The starting design is an antibody Fv directed at a bacterial excinuclease ABC C subunit domain protein. Its heavy and light chains are called HC and LC, and numbering runs sequentially along each chain. All structures and binding effects described here come from computation, not experiment.

Target: MYYTYVLESLASGRHYFGHTQNLEERLTRHNSGKVRSTKAFRPWRLIYYEEFATRSEAFQREQFFKTIEGRQWLKGRGIL

Starting design: VH: QITLKESGPTLVKPTQTLTLTCTVSGFSLTKYAIHWIRQPPGKALEWLGVIFRLNNANYNAAFMSRLTITKDNSKNQVVLTMNNMDPVDTATYYCARVKISGLYFDYWGQGTLVTVSS VL: DIQMTQSPSSLSASVGDRVTITCKASQDIYKALAWYQQKPGKAPKLLIYDASKRHTGVPDRFSGSGYGTDFTFTISSLQPEDIATYFCQQYLIILTTFGQGTKLEIK

The Fv rests on the target mainly through nonpolar side chains. In CDR-H3, HC Ile100 lies against target Gly78 and HC Leu103 against target Ile47. In CDR-L1, LC Tyr30 meets target Asn31 and Pro43. In CDR-L3, LC Leu92 touches target Leu27 and Arg45, and LC Ile94 touches target Tyr49. Each mutant is built on and compared with the baseline, the best design so far.

What happens on changing LC aspartate 50 to tryptophan? Predicted affinity falls. This CDR-L2 aspartate has no stable target contact, and the tryptophan cannot be placed reliably, so the contacts offer no explanation.

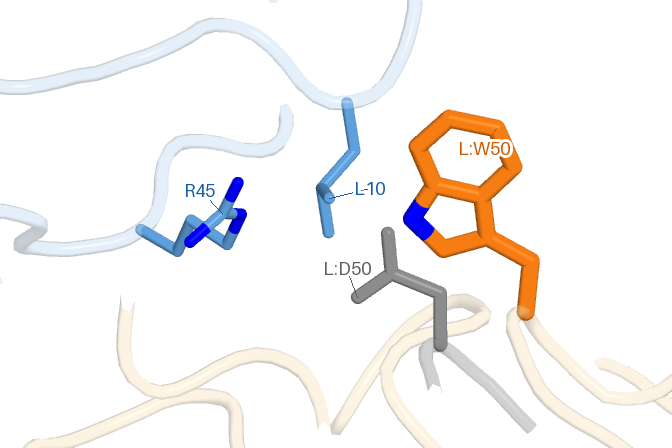
LC aspartate 50 to tryptophan, with the old side chain gray, the new one orange, and target Leu10 and Arg45 blue. Only one of the repeated predictions is pictured each time, with dashes for its possible hydrogen bonds; a bond that most other predictions lack is treated as absent in the text.

What about HC valine 50 to alanine with HC asparagine 58 to tryptophan, both in CDR-H2? The pair is predicted to impair binding. Val50 makes no lasting contact and Asn58 only grazes target Tyr49. The mutant's placement is uncertain, and neither change can be singled out.

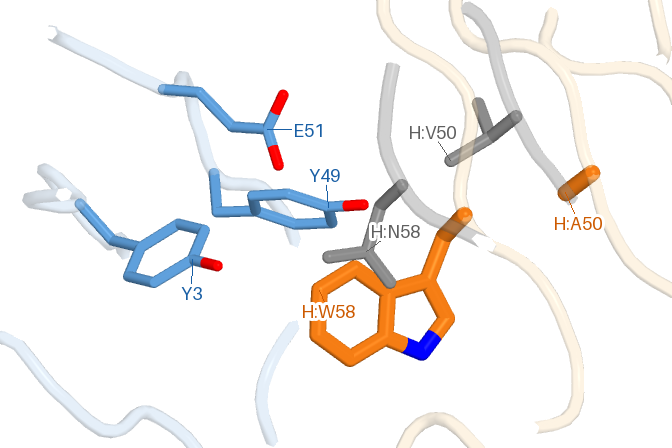
HC valine 50 to alanine and asparagine 58 to tryptophan, with target Tyr3, Tyr49 and Glu51.

How do HC phenylalanine 52 to leucine and HC isoleucine 100 to glutamine fare? They bring a predicted loss. Phe52, in CDR-H2, has no steady partner, while Ile100 rests on target Gly78. A polar glutamine may suit that contact less, but there is no dependable model to check.

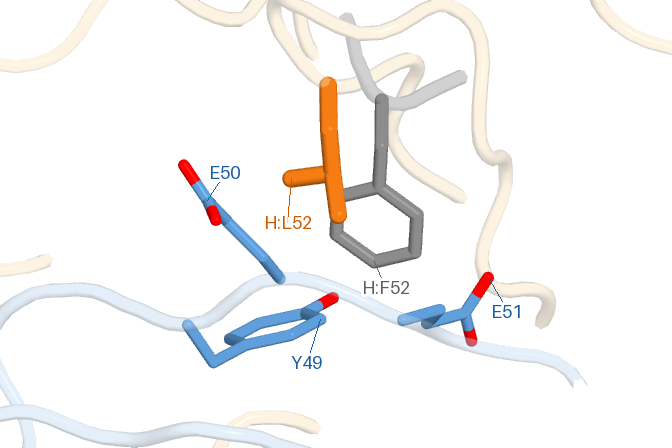
HC phenylalanine 52 to leucine, with target Tyr49, Glu50 and Glu51.

What follows from HC serine 101 to threonine, in CDR-H3? Predicted affinity drops. The serine just brushes target Arg45. Threonine adds only a methyl group, and with its position unresolved the cause is unclear.

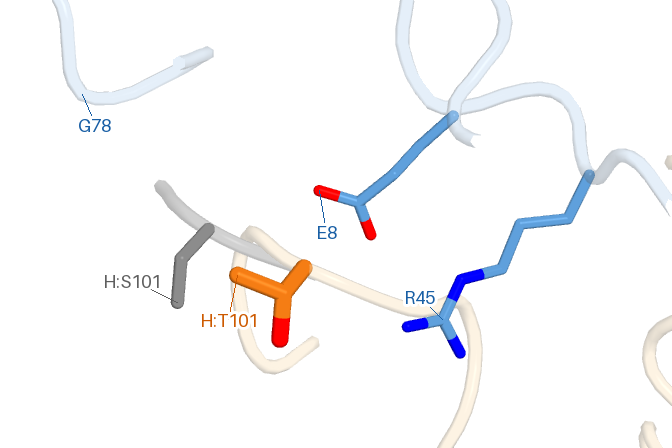
HC serine 101 to threonine, with target Glu8, Arg45 and Gly78.

What comes of HC phenylalanine 52 to methionine plus LC leucine 92 to valine? The result is a predicted loss. Phe52 has no firm contact to lose, but Leu92 reaches target Leu27 and Arg45. Valine may be too short for that, although the mutant's geometry is in doubt.

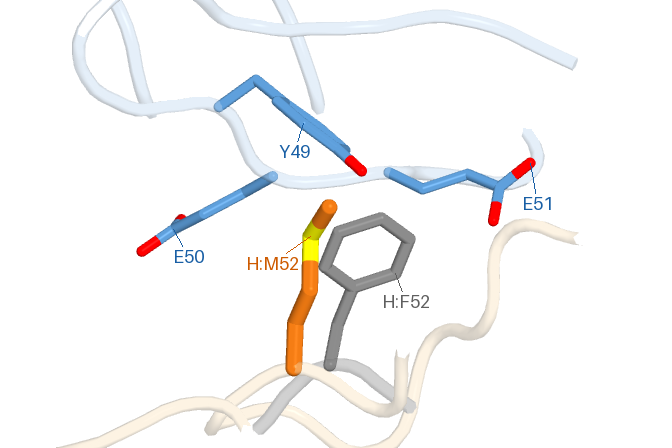
HC phenylalanine 52 to methionine, overlaid on the baseline's pose, with target Tyr49, Glu50 and Glu51.

And LC leucine 92 to glutamine on its own? This change is predicted to impair binding. No reliable arrangement emerges, but a polar amide plausibly replaces leucine poorly against target Leu27 and the hydrocarbon stem of Arg45.

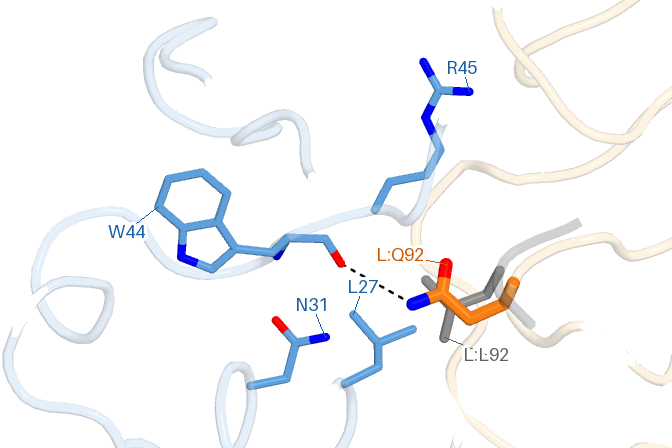
LC leucine 92 to glutamine, with target Leu27, Asn31, Trp44 and Arg45.

What is the effect of HC serine 101 to arginine with HC glycine 102 to lysine? Predicted affinity rises, and this mutant becomes the baseline. Both old residues merely skim target Arg45. The long Arg101 now reaches target Leu80, while Lys102 puts a positive charge near the positive Arg45. The new packing may outweigh that repulsion, though the changes are not tested separately.

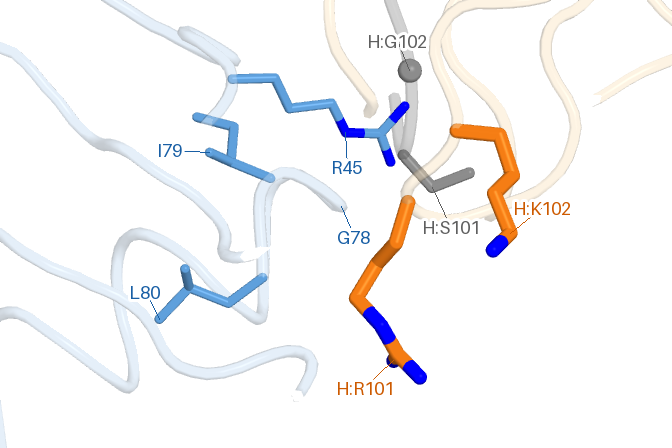
HC serine 101 to arginine and glycine 102 to lysine, with target Arg45 and Leu80.

How does HC leucine 54 to proline, in CDR-H2, turn out? It gives a predicted gain and is carried forward. Leu54 lies against target Arg77, whereas proline has no stable contact. Neighbouring HC Arg53 also leaves target Gly78 and approaches the like-charged Arg77. These contacts do not explain the gain; proline may instead restrain the loop in a useful shape.

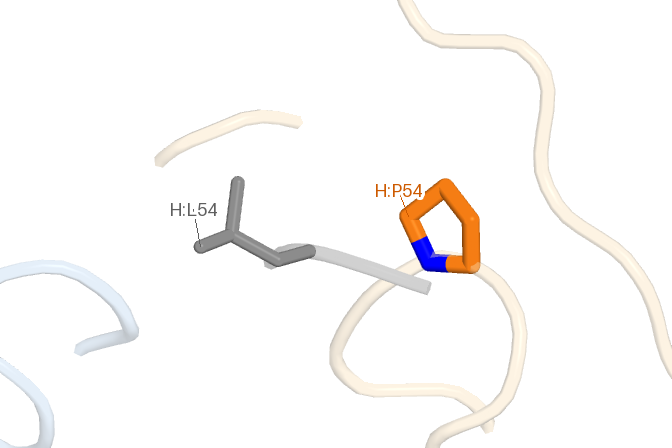
HC leucine 54 to proline, with the old binder overlaid on the new pose and no target residue near enough to draw.

What do LC tyrosine 91 to histidine and LC isoleucine 93 to serine do in CDR-L3? They are predicted to improve binding greatly, and both join the baseline. Where Tyr91 hardly meets target Arg45, His91 hydrogen-bonds to it through both backbone and side chain. Ser93 gives up the isoleucine's packing against target Glu24 and Leu46 for glancing contacts.

Elsewhere, LC Leu92 comes off target Arg45, while HC Arg101 settles against target Ile47 and Glu8, forming a salt bridge with the glutamate. The smaller side chains may together let the Fv seat better.

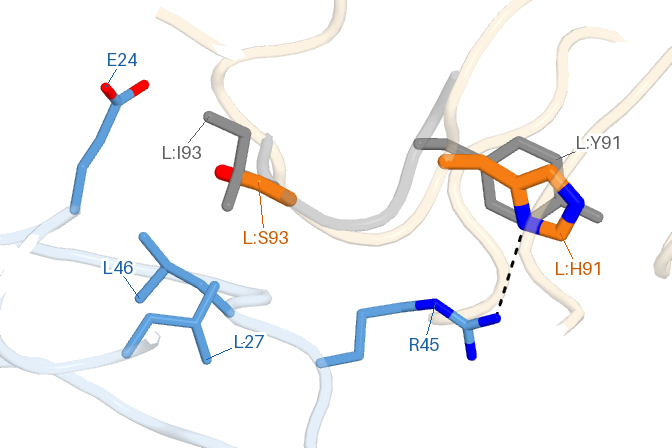
LC tyrosine 91 to histidine and isoleucine 93 to serine, with target Glu24, Leu27, Arg45 and Leu46.

What results from LC tyrosine 30 to asparagine with LC leucine 95 to arginine? Predicted affinity falls. Asn30 still touches target Pro43 but loses the tyrosine's packing against Asn31 and its hydrogen bond to that residue's backbone. In CDR-L3, Arg95 keeps the contacts with target Leu23 and Tyr49 and adds a salt bridge to Glu24, which loses its bond to the LC Asp1 backbone. The new charge pair apparently does not cover these costs.

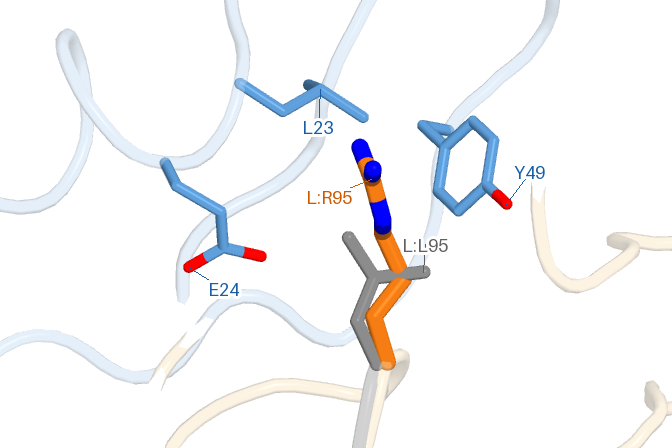
LC leucine 95 to arginine, with target Leu23, Glu24 and Tyr49.

How does the design respond to HC phenylalanine 52 to aspartate and LC aspartate 50 to tyrosine? There is a large predicted loss. In this baseline Phe52 lies on target Tyr48 and Ile79. Asp52 hydrogen-bonds to Tyr48 and pairs with target Arg77, but abandons Ile79. Tyr50 trades a salt bridge with target Arg45 for a hydrogen bond and packing there, and also touches target Leu10.

HC Arg53, Asn56 and Tyr59 lose contacts with target Gly76, Tyr48 and Tyr49 respectively, suggesting that CDR-H2 as a whole is unsettled.

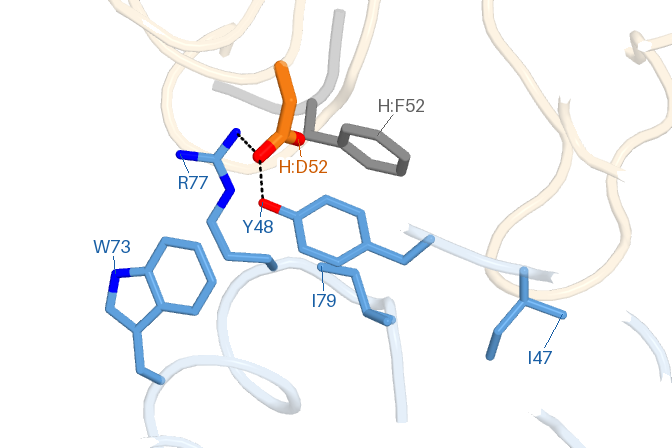
HC phenylalanine 52 to aspartate, with target Tyr48, Arg77 and Ile79.

What about HC arginine 53 to threonine with LC leucine 95 to proline? Predicted affinity falls steeply. Thr53 stays against target Arg77 but loses the hydrogen bond to the Gly76 backbone, and Pro95 lets go of target Leu23 and Tyr49. The bonds from LC Gln27 to target Thr28 and from the LC His91 backbone to target Arg45 also disappear. Proline may distort CDR-L3, but its share is not isolated.

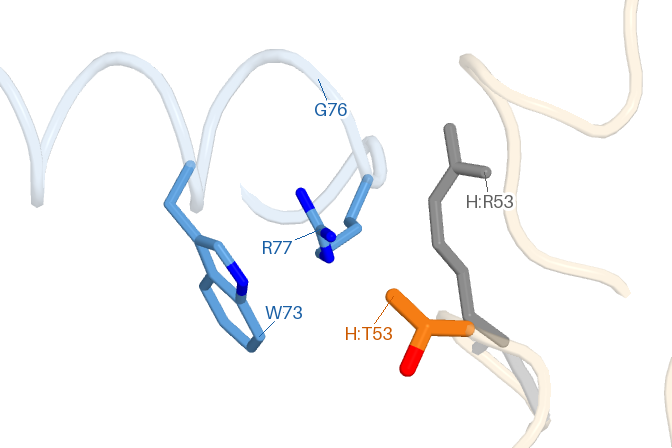
HC arginine 53 to threonine, with target Trp73, Gly76 and Arg77.

Where do HC leucine 103 to tryptophan and LC tyrosine 30 to arginine lead? They are predicted to impair binding severely. Leu103 now rests on target Arg45, and Tyr30 on target Asn31 and Pro43. Tryptophan could crowd the first site and arginine fit the second poorly, but the mutant's pose is too uncertain to tell.

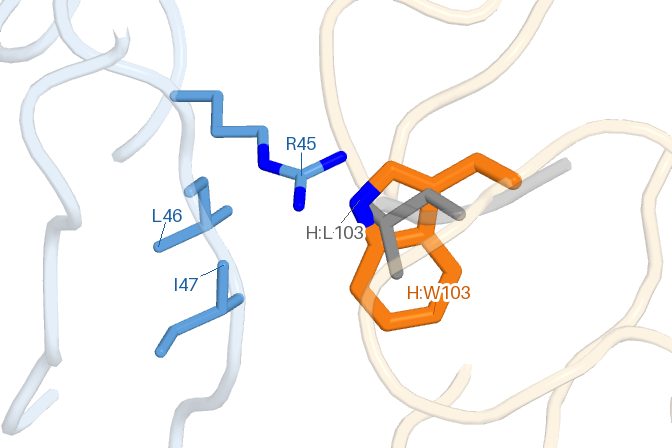
HC leucine 103 to tryptophan, with target Arg45, Leu46 and Ile47.

What happens with HC asparagine 56 to tyrosine and LC tyrosine 30 to tryptophan? A predicted loss follows. Asn56 both touches and hydrogen-bonds to target Tyr48, while Tyr56 meets target Trp73 instead. Trp30 preserves the packing with target Asn31 and Pro43 but not the bond to the Asn31 backbone. Added aromatic surface seems a poor exchange for these hydrogen bonds.

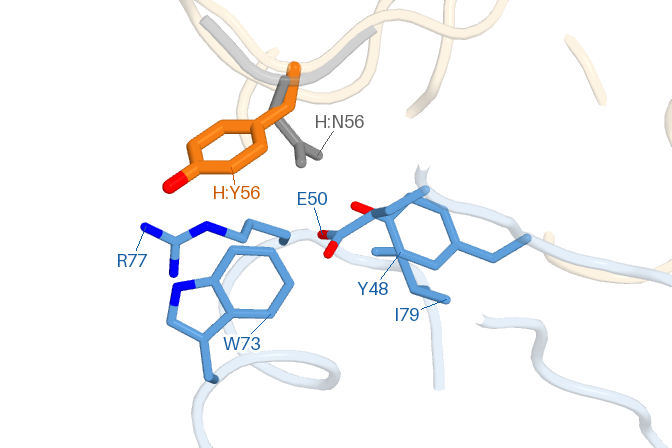
HC asparagine 56 to tyrosine, with target Tyr48 and Trp73.

How do HC phenylalanine 52 to tyrosine and HC arginine 101 to valine compare with the baseline? Predicted affinity drops sharply. Tyr52 retains the contacts with target Tyr48 and Ile79. Val101 still touches target Glu8 and Leu80, but lacks arginine's salt bridge, its hydrogen bond to the Leu80 backbone and its reach to Ile47 and Ile79. That points toward position 101 without proving the tyrosine harmless.

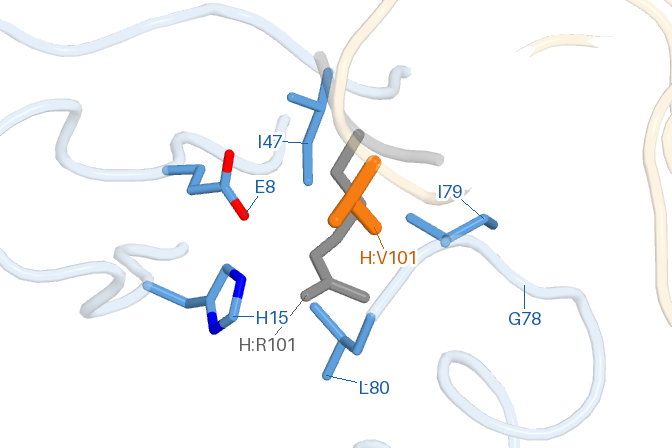
HC arginine 101 to valine, with target Glu8, Ile47, Ile79 and Leu80.

What is the outcome of HC threonine 30 to alanine with HC arginine 53 to lysine? The mutant shows a predicted loss. In CDR-H1, Ala30 gives up only a faint contact with target Gly76. Lys53, like arginine, bonds to the Gly76 backbone and lies against target Arg77. Such similar contacts leave the loss unexplained.

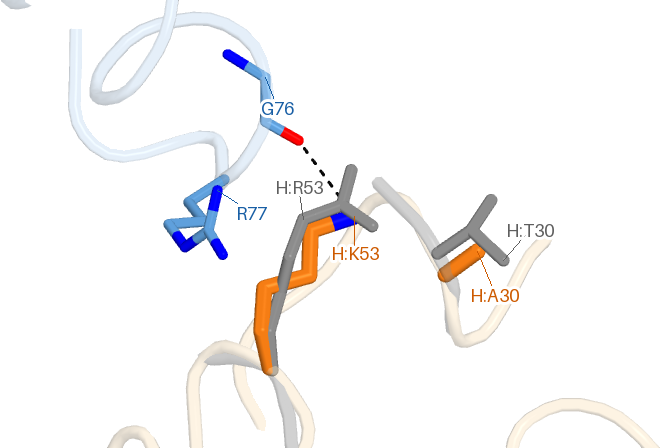
HC threonine 30 to alanine and arginine 53 to lysine, with target Gly76 and Arg77.

What do HC arginine 101 to glycine and HC lysine 102 to glutamate produce? The predicted loss is large. Glu102 forms a salt bridge with target Arg45, which lysine only grazes, and the Gly101 backbone bonds to it too. However, arginine's contacts with target Glu8, Ile47, Ile79 and Leu80 vanish, and LC His91 loses its bonds to Arg45. The new partners for Arg45 seem to displace an existing one.

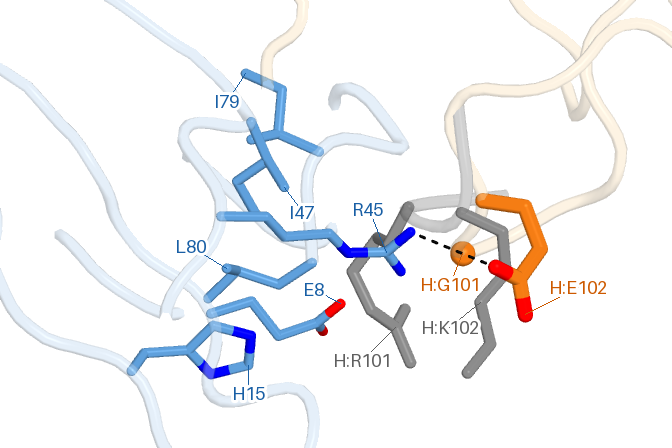
HC arginine 101 to glycine and lysine 102 to glutamate, with target Glu8, Arg45, Ile47 and Leu80.

The best design carries HC leucine 54 to proline, serine 101 to arginine and glycine 102 to lysine, with LC tyrosine 91 to histidine and isoleucine 93 to serine. Its predicted affinity is far above the start's, and its interface is modelled with confidence.

Final design: VH: QITLKESGPTLVKPTQTLTLTCTVSGFSLTKYAIHWIRQPPGKALEWLGVIFRPNNANYNAAFMSRLTITKDNSKNQVVLTMNNMDPVDTATYYCARVKIRKLYFDYWGQGTLVTVSS VL: DIQMTQSPSSLSASVGDRVTITCKASQDIYKALAWYQQKPGKAPKLLIYDASKRHTGVPDRFSGSGYGTDFTFTISSLQPEDIATYFCQQHLSILTTFGQGTKLEIK

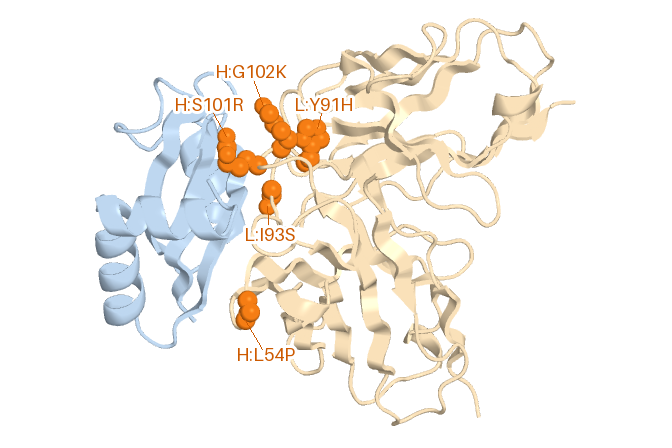
The final complex, with the target pale blue, the binder pale orange and side chains that differ from the start as orange spheres.

The predictions favor a binder that grips the target strand from Arg45 to Tyr49. Target Arg45 takes an acid at LC 50, a hydrogen-bonding histidine at LC 91 and a leucine at HC 103. LC Leu92 and Ile94 pair backbone to backbone with target Leu46 and, with LC Leu95, supply aliphatic packing. Target Tyr48 suits an aromatic ring at HC 52 and a small amide at HC 56.

Around that strand, the predictions favor a long cation at HC 101 that spans target Glu8 and Leu80, arginine at HC 53 for the target Gly76 backbone, and tyrosine at LC 30 for target Asn31 and Pro43. Proline is preferred to leucine at HC 54 despite making no steady contact. Although most of the evidence comes from paired changes, it argues against shortening HC 101, making LC 92 polar, putting proline at LC 95, or buying extra bulk or a new salt bridge at the cost of established hydrogen bonds.